# Designing a minibinder against Cas2

The surface in question belongs to Cas2, a bacterial CRISPR-associated endoribonuclease. It takes in a helix rich in basic residues, a nearby strand and the C-terminal stretch of the chain, where acidic side chains give way to hydrophobic ones. The binder is an 89-residue miniprotein.

Target sequence: MHVVISYDIVNDRRRIKLAKVLLDYGKRVQKSVFECSIDEKNFDKLKKKVEKIIDYESDSVRYYFLCKKCKENIVVSGEGIVIEDEEIIIW

Starting binder: GEIIERGAELRSDGTLTLYPQVDKSPDGYRSVTFDKNGNIIKEEQPFSADPEIRRQFLSRLRRLINESSEPSDEMRRAMRLALRTLEAQ

Co-folded model of the target and the binder:
Amino acid sequence: MHVVISYDIVNDRRRIKLAKVLLDYGKRVQKSVFECSIDEKNFDKLKKKVEKIIDYESDSVRYYFLCKKCKENIVVSGEGIVIEDEEIIIW
Amino acid sequence: GEIIERGAELRSDGTLTLYPQVDKSPDGYRSVTFDKNGNIIKEEQPFSADPEIRRQFLSRLRRLINESSEPSDEMRRAMRLALRTLEAQ
């Protein structure tokens, strides 16, 4: 399945932890937007990890499931370069 | 005691951002960003405002660089450059 994940995380600690998880499942395409090509099993695991990190009262995460044709027809406007994180470490 | 978590983000353009304290930042969060050569290009709230926090962070970063297998070679190199810059201050 193809999933676009958009998030609004109020706290920097939770935001960094969430980004670290999402890098295991997909690619960052904008500052707070990831695109994942994963099966239903891995989506369930991802969703559980996300829910353990976010503050239900302050944060939000949206999951947009795309069909194959919908994914192929994504249009991007603008020439801004999105700098992707390659690696995140927390210790 | 409180658990203090530290963070590092390495980006595709080679820039590194260090977070000396991720968990609790009562006056906002602190970060310092380095270019691919280890020069500071951005600093959010003074990283060195508390000398003890600075000393503890540098010690823990040095231990991570030298003793942990978690960082990639690329991250470890970036951290070493950043550590050198921070220690020179």

Every structure here, and every gain, loss or tie, is estimated by computation rather than measured. Each round makes substitutions in the template, meaning the best design so far, and is judged against it.

## Round 1: R6M/R11F

What happens when R6M/R11F replaces two arginines in the binder's first strand with hydrophobic residues? The design ranks better and becomes the template.

The starting binder cannot be placed on the target with confidence. Now M6 forms a backbone hydrogen bond with target W91 and lies against it, while F11 rests on target I83. Hydrophobic side chains plausibly suit these partners, though the substitutions arrive together and neither can be credited alone.

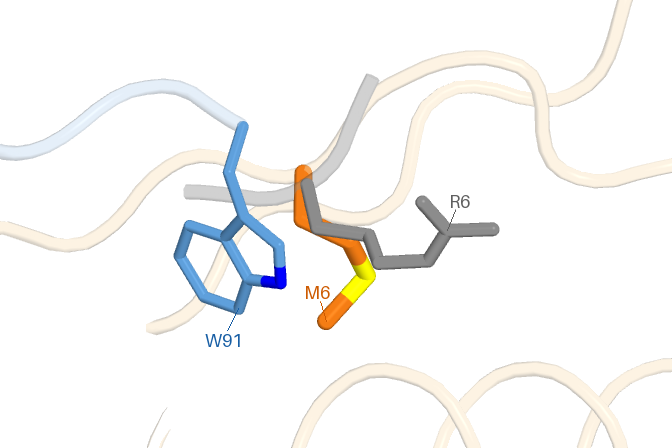
R6M beside target W91, with the old side chain gray, the new one orange and target residues blue. Each close-up shows one of several predicted models, with close polar atoms joined by dashes; the text counts only contacts that most of the models share.

## Round 2: S12R/E74A

How does the binder respond to S12R/E74A, in a loop and the second helix? The modelled interface improves, and both substitutions are kept.

S12 donated a hydrogen bond to the backbone of target E84. R12 pairs with it backbone to backbone and also lies along target E86, an acidic setting that should suit arginine. Position 74 has no lasting contact either way. Binder F11 leaves target I83, while binder T17, Y19 and Y29 find new contacts on and beside the target helix, so the gain may not be local.

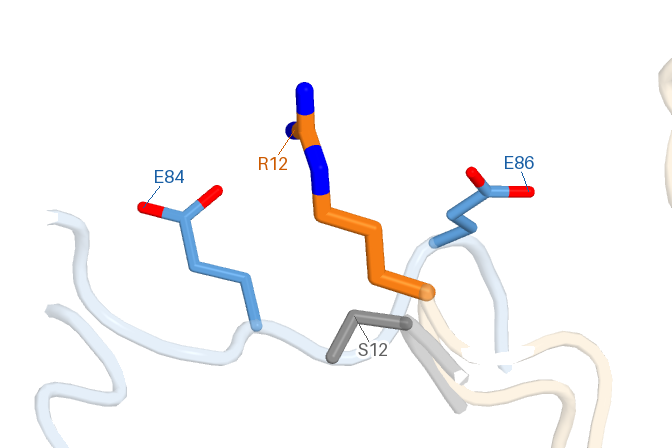
S12R near target E84 and E86, with the old binder overlaid on the new pose.

## Round 3: P20A/Y29E/L64F

What comes of P20A/Y29E/L64F, spread over two strands and the first helix? The predicted effect is positive, and all three enter the template.

Y29 leaned on target N11 and R13; E29 hydrogen bonds to N11 and adds a salt bridge to R13. F64 keeps leucine's contact with target W91 and reaches I89 too. Position 20 stays clear of the target. This round cannot say which change matters.

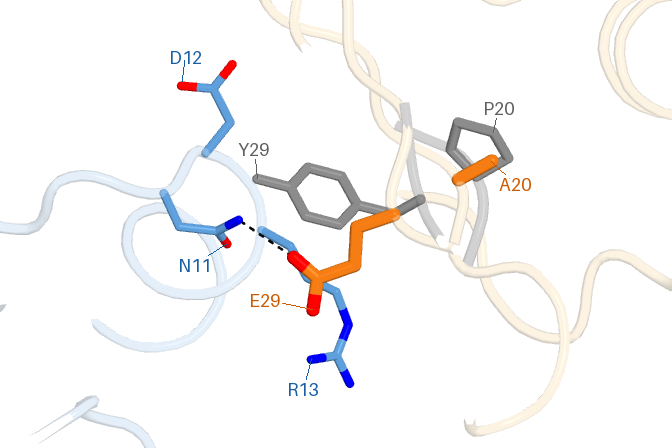
Y29E and P20A, shown with target N11, D12 and R13.

## Round 4: D13Y

Does the aromatic ring of D13Y make a difference in the binder's loop? The design ranks about the same, so the template stands.

D13 formed a salt bridge with target K31, whereas tyrosine finds no stable partner. Binder R12 also loses touch with target D85. Apparently these contacts contribute little.

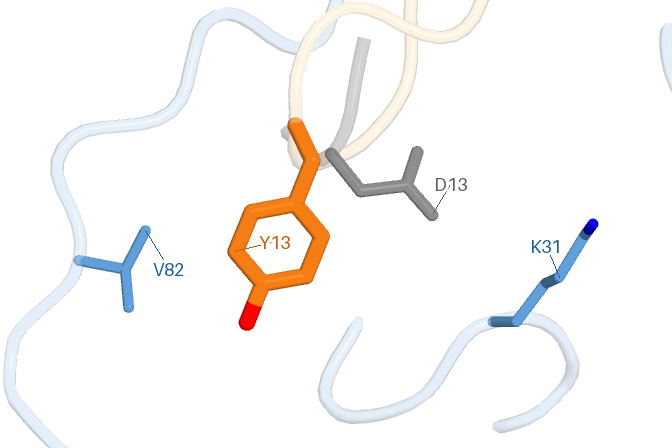
D13Y, shown with target K31 and V82.

## Round 5: T17L

What does T17L do in the binder's second strand? The modelled interface deteriorates, and threonine stays.

Both side chains touch target D12 and I16. The losses lie elsewhere: binder E9's salt bridge to target R15, and the contacts of binder F11 and R12 with target R28 and D85, respectively. The larger leucine may nudge the sheet out of place.

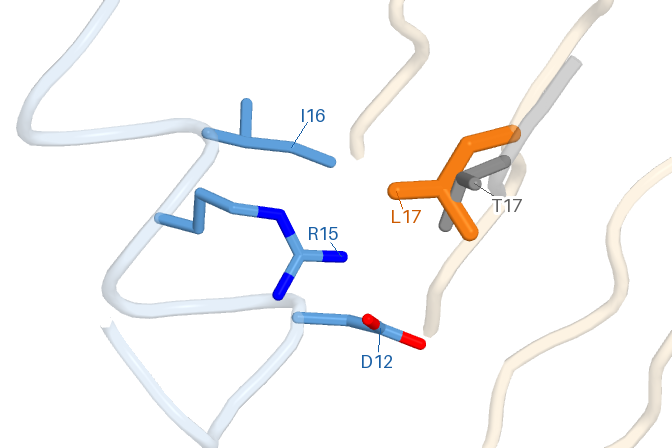
T17L beside target D12, R15 and I16.

## Round 6: M6Q/F11R/Q21E

How do the strand substitutions M6Q/F11R/Q21E fare together? They rank worse and are dropped.

Q6 preserves methionine's contacts with target W91. F11 lay against target R28 and K31, but R11, though it touches target E86, brings positive charge close to target R15 and R28. E21 loses glutamine's hydrogen bond to target R13, and binder E5 loses its salt bridge there. Repulsion at position 11 is a plausible cause, but it is not isolated.

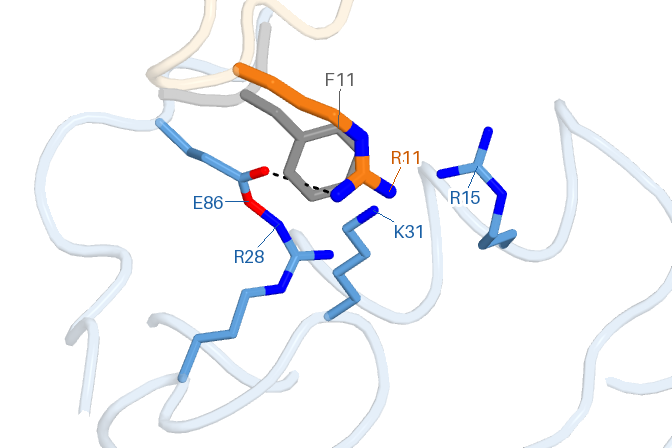
F11R among target R15, R28, K31 and E86.

## Round 7: F64S

What follows when F64S shrinks a side chain in the first helix? The predicted effect is neutral, and the template keeps F64.

Serine still touches target W91 but no longer I89, and binder L61 loses contact with W91. Binder M79 now meets I89, which may compensate for the missing ring.

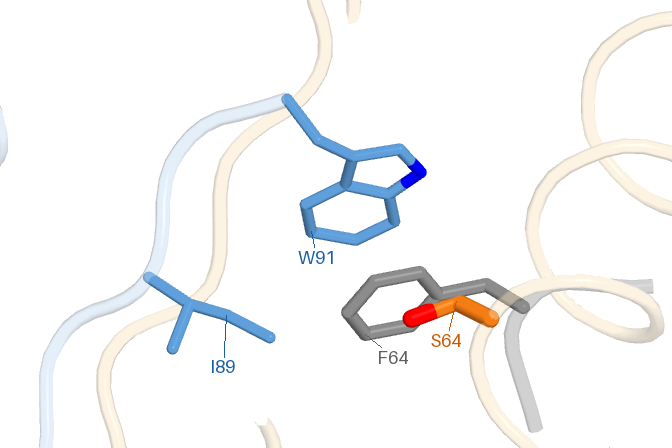
F64S beside target I89 and W91.

## Round 8: M6Q/L10K

Where does M6Q/L10K, both in the first strand, leave the design? It ranks far worse, and neither substitution is retained.

Q6 still lies on target W91, but its hydrogen bond is no longer backbone to backbone. K10 keeps leucine's backbone bond to target E87. Binder E5 and E9 lose their salt bridges to target R13 and R15, respectively. The strand may sit differently, though these contacts do not reveal which substitution is responsible.

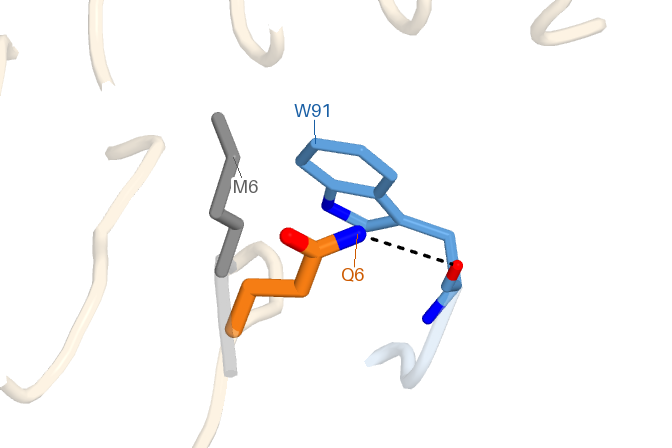
M6Q beside target W91, with the old binder overlaid on the new pose.

## Round 9: E29A

What is the effect of E29A in the binder's third strand? The modelled interface improves, and A29 joins the template.

Alanine gives up the hydrogen bond to target N11 and the salt bridge to target R13, keeping only nonpolar contact with R13. The contacts do not explain the gain. Perhaps glutamate's polar bonds did not repay the cost of shedding its water.

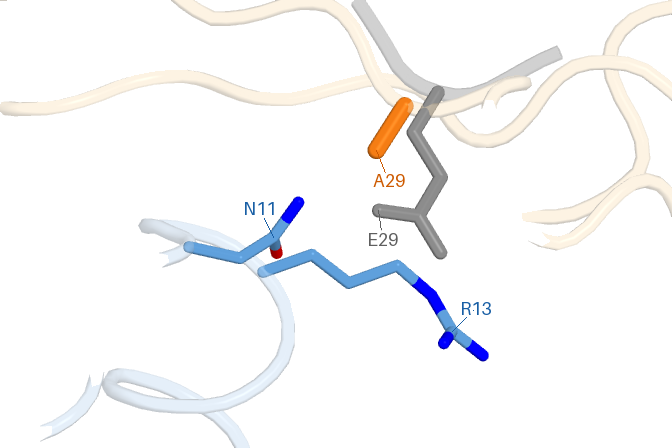
E29A near target N11 and R13.

## Round 10: E9F

How does the first strand take E9F? The predicted effect is strongly negative, so the template is unchanged.

E9 formed salt bridges with target R15 and R28 and lay against I16 and I88. The pose now shifts: F9 bonds to the backbone of target I89 and rests on I89 and W91, while binder G7 pairs with W91. Binder E5 loses target R13, K17 and I90. The ring seems to fit the old site poorly, pushing the strand out of register.

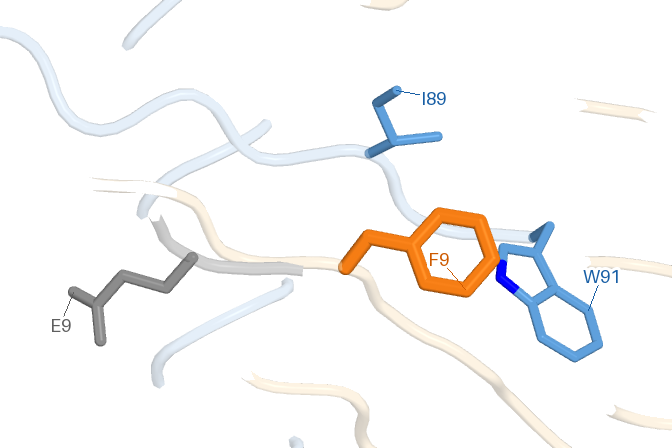
E9F with target I89 and W91, the old binder overlaid on the new pose.

## Round 11: E9Q

And what of E9Q at the same position? This design ranks better and takes over as the template.

Glutamine loses the salt bridges but stays against target I16 and I88. Binder L10 gains a backbone bond to target E86, and binder F11 regains target I83 while leaving K31. Taken with E9F, this suggests that the site needs glutamate's shape more than its charge, which may be unwelcome so near the target's acidic stretch.

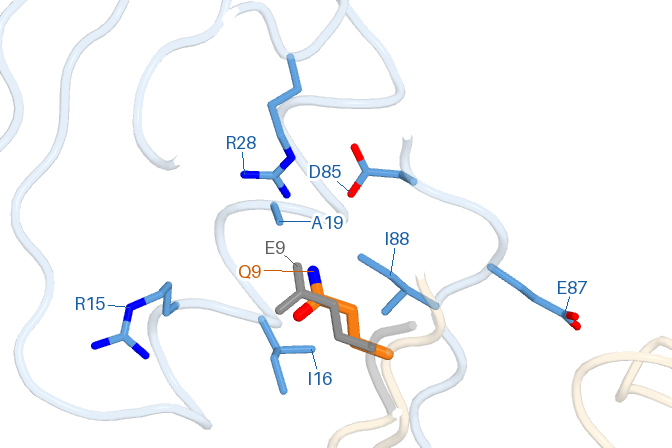
E9Q among target R15, I16, R28 and I88.

## Round 12: G7N

What happens when G7N adds a side chain to the first strand? The modelled interface deteriorates sharply, and glycine remains.

G7 only grazed target I89, I90 and W91. Asparagine presses against target I16 and I90, while binder T17 loses target D12 and I16 and binder F11 loses target R28. A polar group wedged between isoleucines probably holds the surfaces apart.

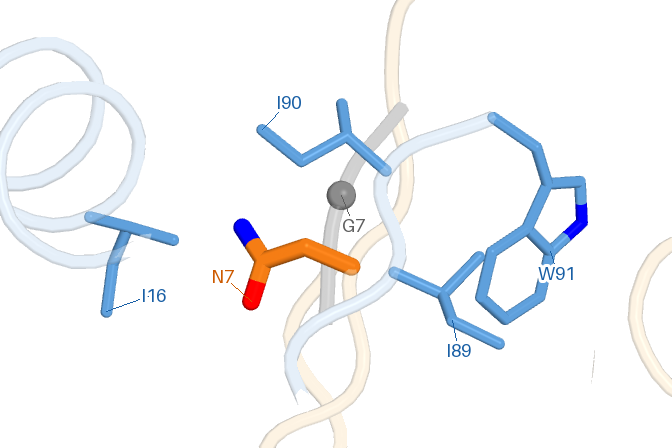
G7N among target I16, I89, I90 and W91.

## Round 13: E5A/D13T/P71S

What does E5A/D13T/P71S bring to the first strand and two loops? It ranks far worse and is set aside.

E5 formed salt bridges with target R13 and K17 and lay on I90; alanine keeps none of this. T13 loses aspartate's contact with target I83, and S71 hardly reaches target I89, where proline rested. With all three sites loosened, the blame cannot be apportioned.

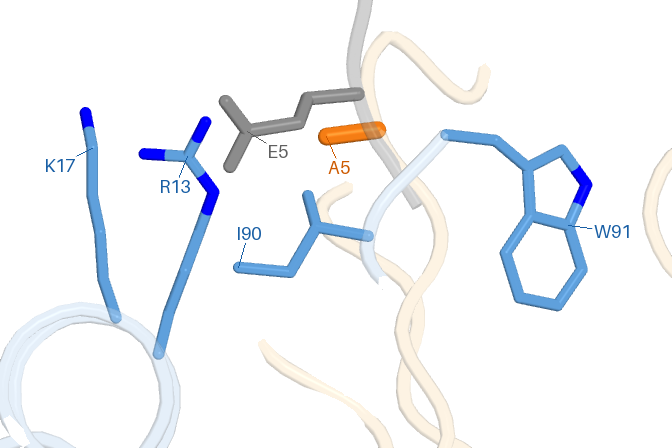
E5A near target R13, K17, I90 and W91.

## Round 14: F64S

How does F64S behave in a template that now carries A29 and Q9? Again the ranking is essentially level, and F64 stays.

As before, serine keeps target W91, binder L61 loses it, and binder M79 takes up the contact with target I89. The repeat supports the view that the ring is dispensable.

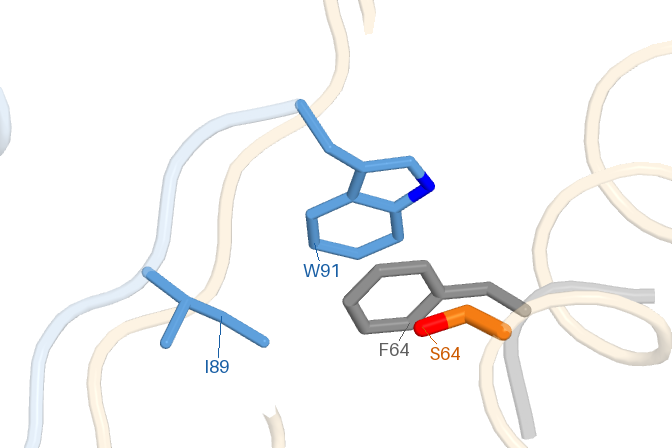
F64S in the updated template, beside target I89 and W91.

## Round 15: E5D/R60K

What is the result of E5D/R60K, which preserves both charges? The predicted effect is negative, and the pair is discarded.

The shorter D5 keeps the salt bridge to target R13 but loses K17 and I90. Position 60, in the first helix, only skims target W91 as either residue. Lost reach at position 5 is the likelier explanation, though it is not tested alone.

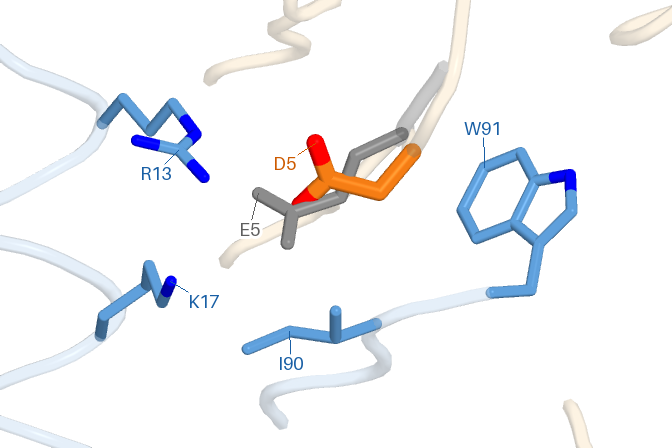
E5D near target R13, K17, I90 and W91.

## Round 16: D13M/F64I

How do the loop and first helix respond to D13M/F64I? The design ranks worse, leaving the template as it was.

M13 touches target E84 in place of I83, and I64 keeps target W91 but loses I89. Binder L10 loses its backbone bond to target E86, and binder F11 moves off I83. Each position has tolerated a different substitution, so the cause could be either new residue or their combination.

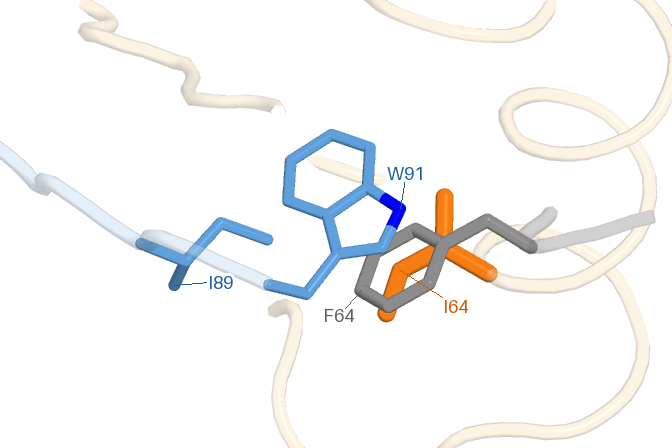
F64I beside target I89 and W91.

## Round 17: E5Q

What does E5Q do on its own? The modelled interface deteriorates, and E5 is retained.

Glutamine still lies on target I90 and hydrogen bonds to R13, but the salt bridges to R13 and K17 are gone. Since the shape hardly changes, this is the clearest sign that charge matters here. The same exchange helped at position 9, so a salt bridge's worth depends on its surroundings.

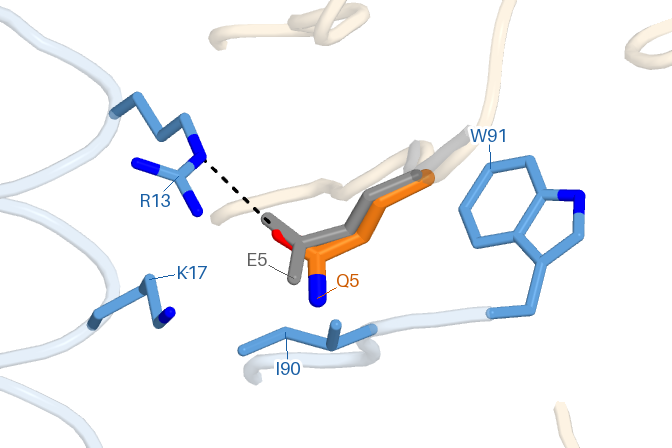
E5Q near target R13, K17, I90 and W91.

## Round 18: E5P/E70N

Where does E5P/E70N take the design? The predicted effect is heavily negative, and neither change is carried forward.

P5 touches target I90 but makes no salt bridges, and proline, lacking a backbone NH, can distort a strand. In the loop, N70 largely loses glutamate's contact with target I89. Binder T17 also leaves the target helix. Either substitution could contribute.

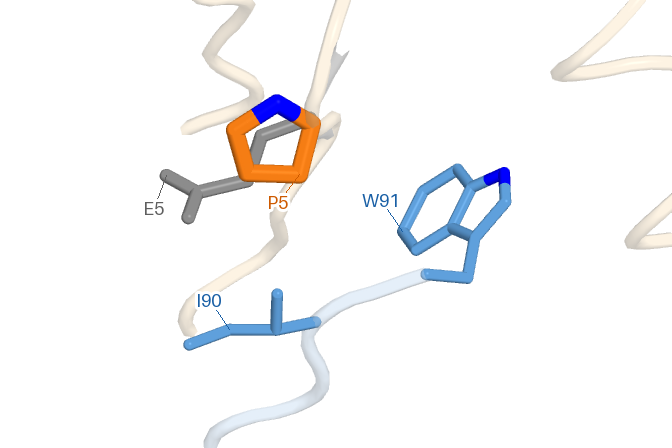
E5P beside target I90 and W91, with the old binder overlaid on the new pose.

## Round 19: E5L/A8L/Q21D

What comes of E5L/A8L/Q21D in the first two strands? It ranks far worse, and the template holds.

L5 lies against target R13 and I90 without the salt bridges. L8 keeps alanine's backbone bond to target I89 and adds packing on I89 and W91. D21 loses glutamine's hydrogen bond to R13 and scarcely reaches it. The added hydrophobic contact apparently fails to offset the lost polar bonds, although no single cause is isolated.

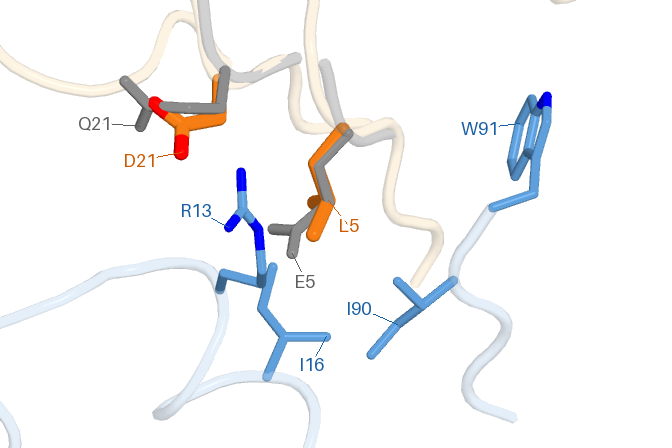
E5L and Q21D, shown with target R13, I16, I90 and W91.

## What this target wants

The best design is the template from round 11. It ranks far better than the start, has a confidently predicted interface, and carries R6M/E9Q/R11F/S12R/P20A/Y29A/L64F/E74A.

Final binder: GEIIEMGAQLFRDGTLTLYAQVDKSPDGARSVTFDKNGNIIKEEQPFSADPEIRRQFLSRLRRFINESSEPSDAMRRAMRLALRTLEAQ

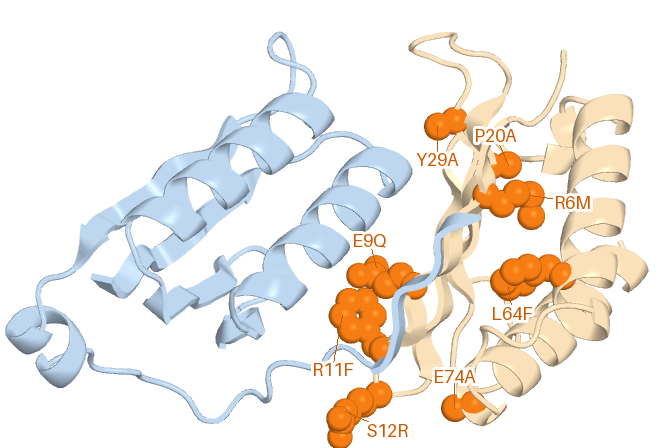
The whole final complex, with the target pale blue, the binder pale orange and side chains that differ from the start as orange spheres.

The predictions favor a binder strand paired with the target's C-terminal stretch, through the backbones of binder M6, A8, L10 and R12. Along it they favor a long, acidic side chain at position 5 for target R13 and K17, glycine at 7, and neutral glutamine at 9 against target I16 and I88. Hydrophobic M6 and F11, and R12 with its salt bridges to target E84 and E86, also appear well matched, though each arrived with another substitution.

Against the target helix, the models prefer threonine to leucine at binder position 17 and alanine to glutamate at 29, with binder Y19 and Q21 also meeting target R13. Binder L61, F64, P71, M75 and M79 form a hydrophobic cover over target I89 and W91, although serine serves about as well at 64.

The predictions argue against removing or shortening the acid at position 5, crowding positions 7, 9 and 17, and, less certainly, placing positive charge at 11. They favor keeping the strand in register over collecting extra contacts.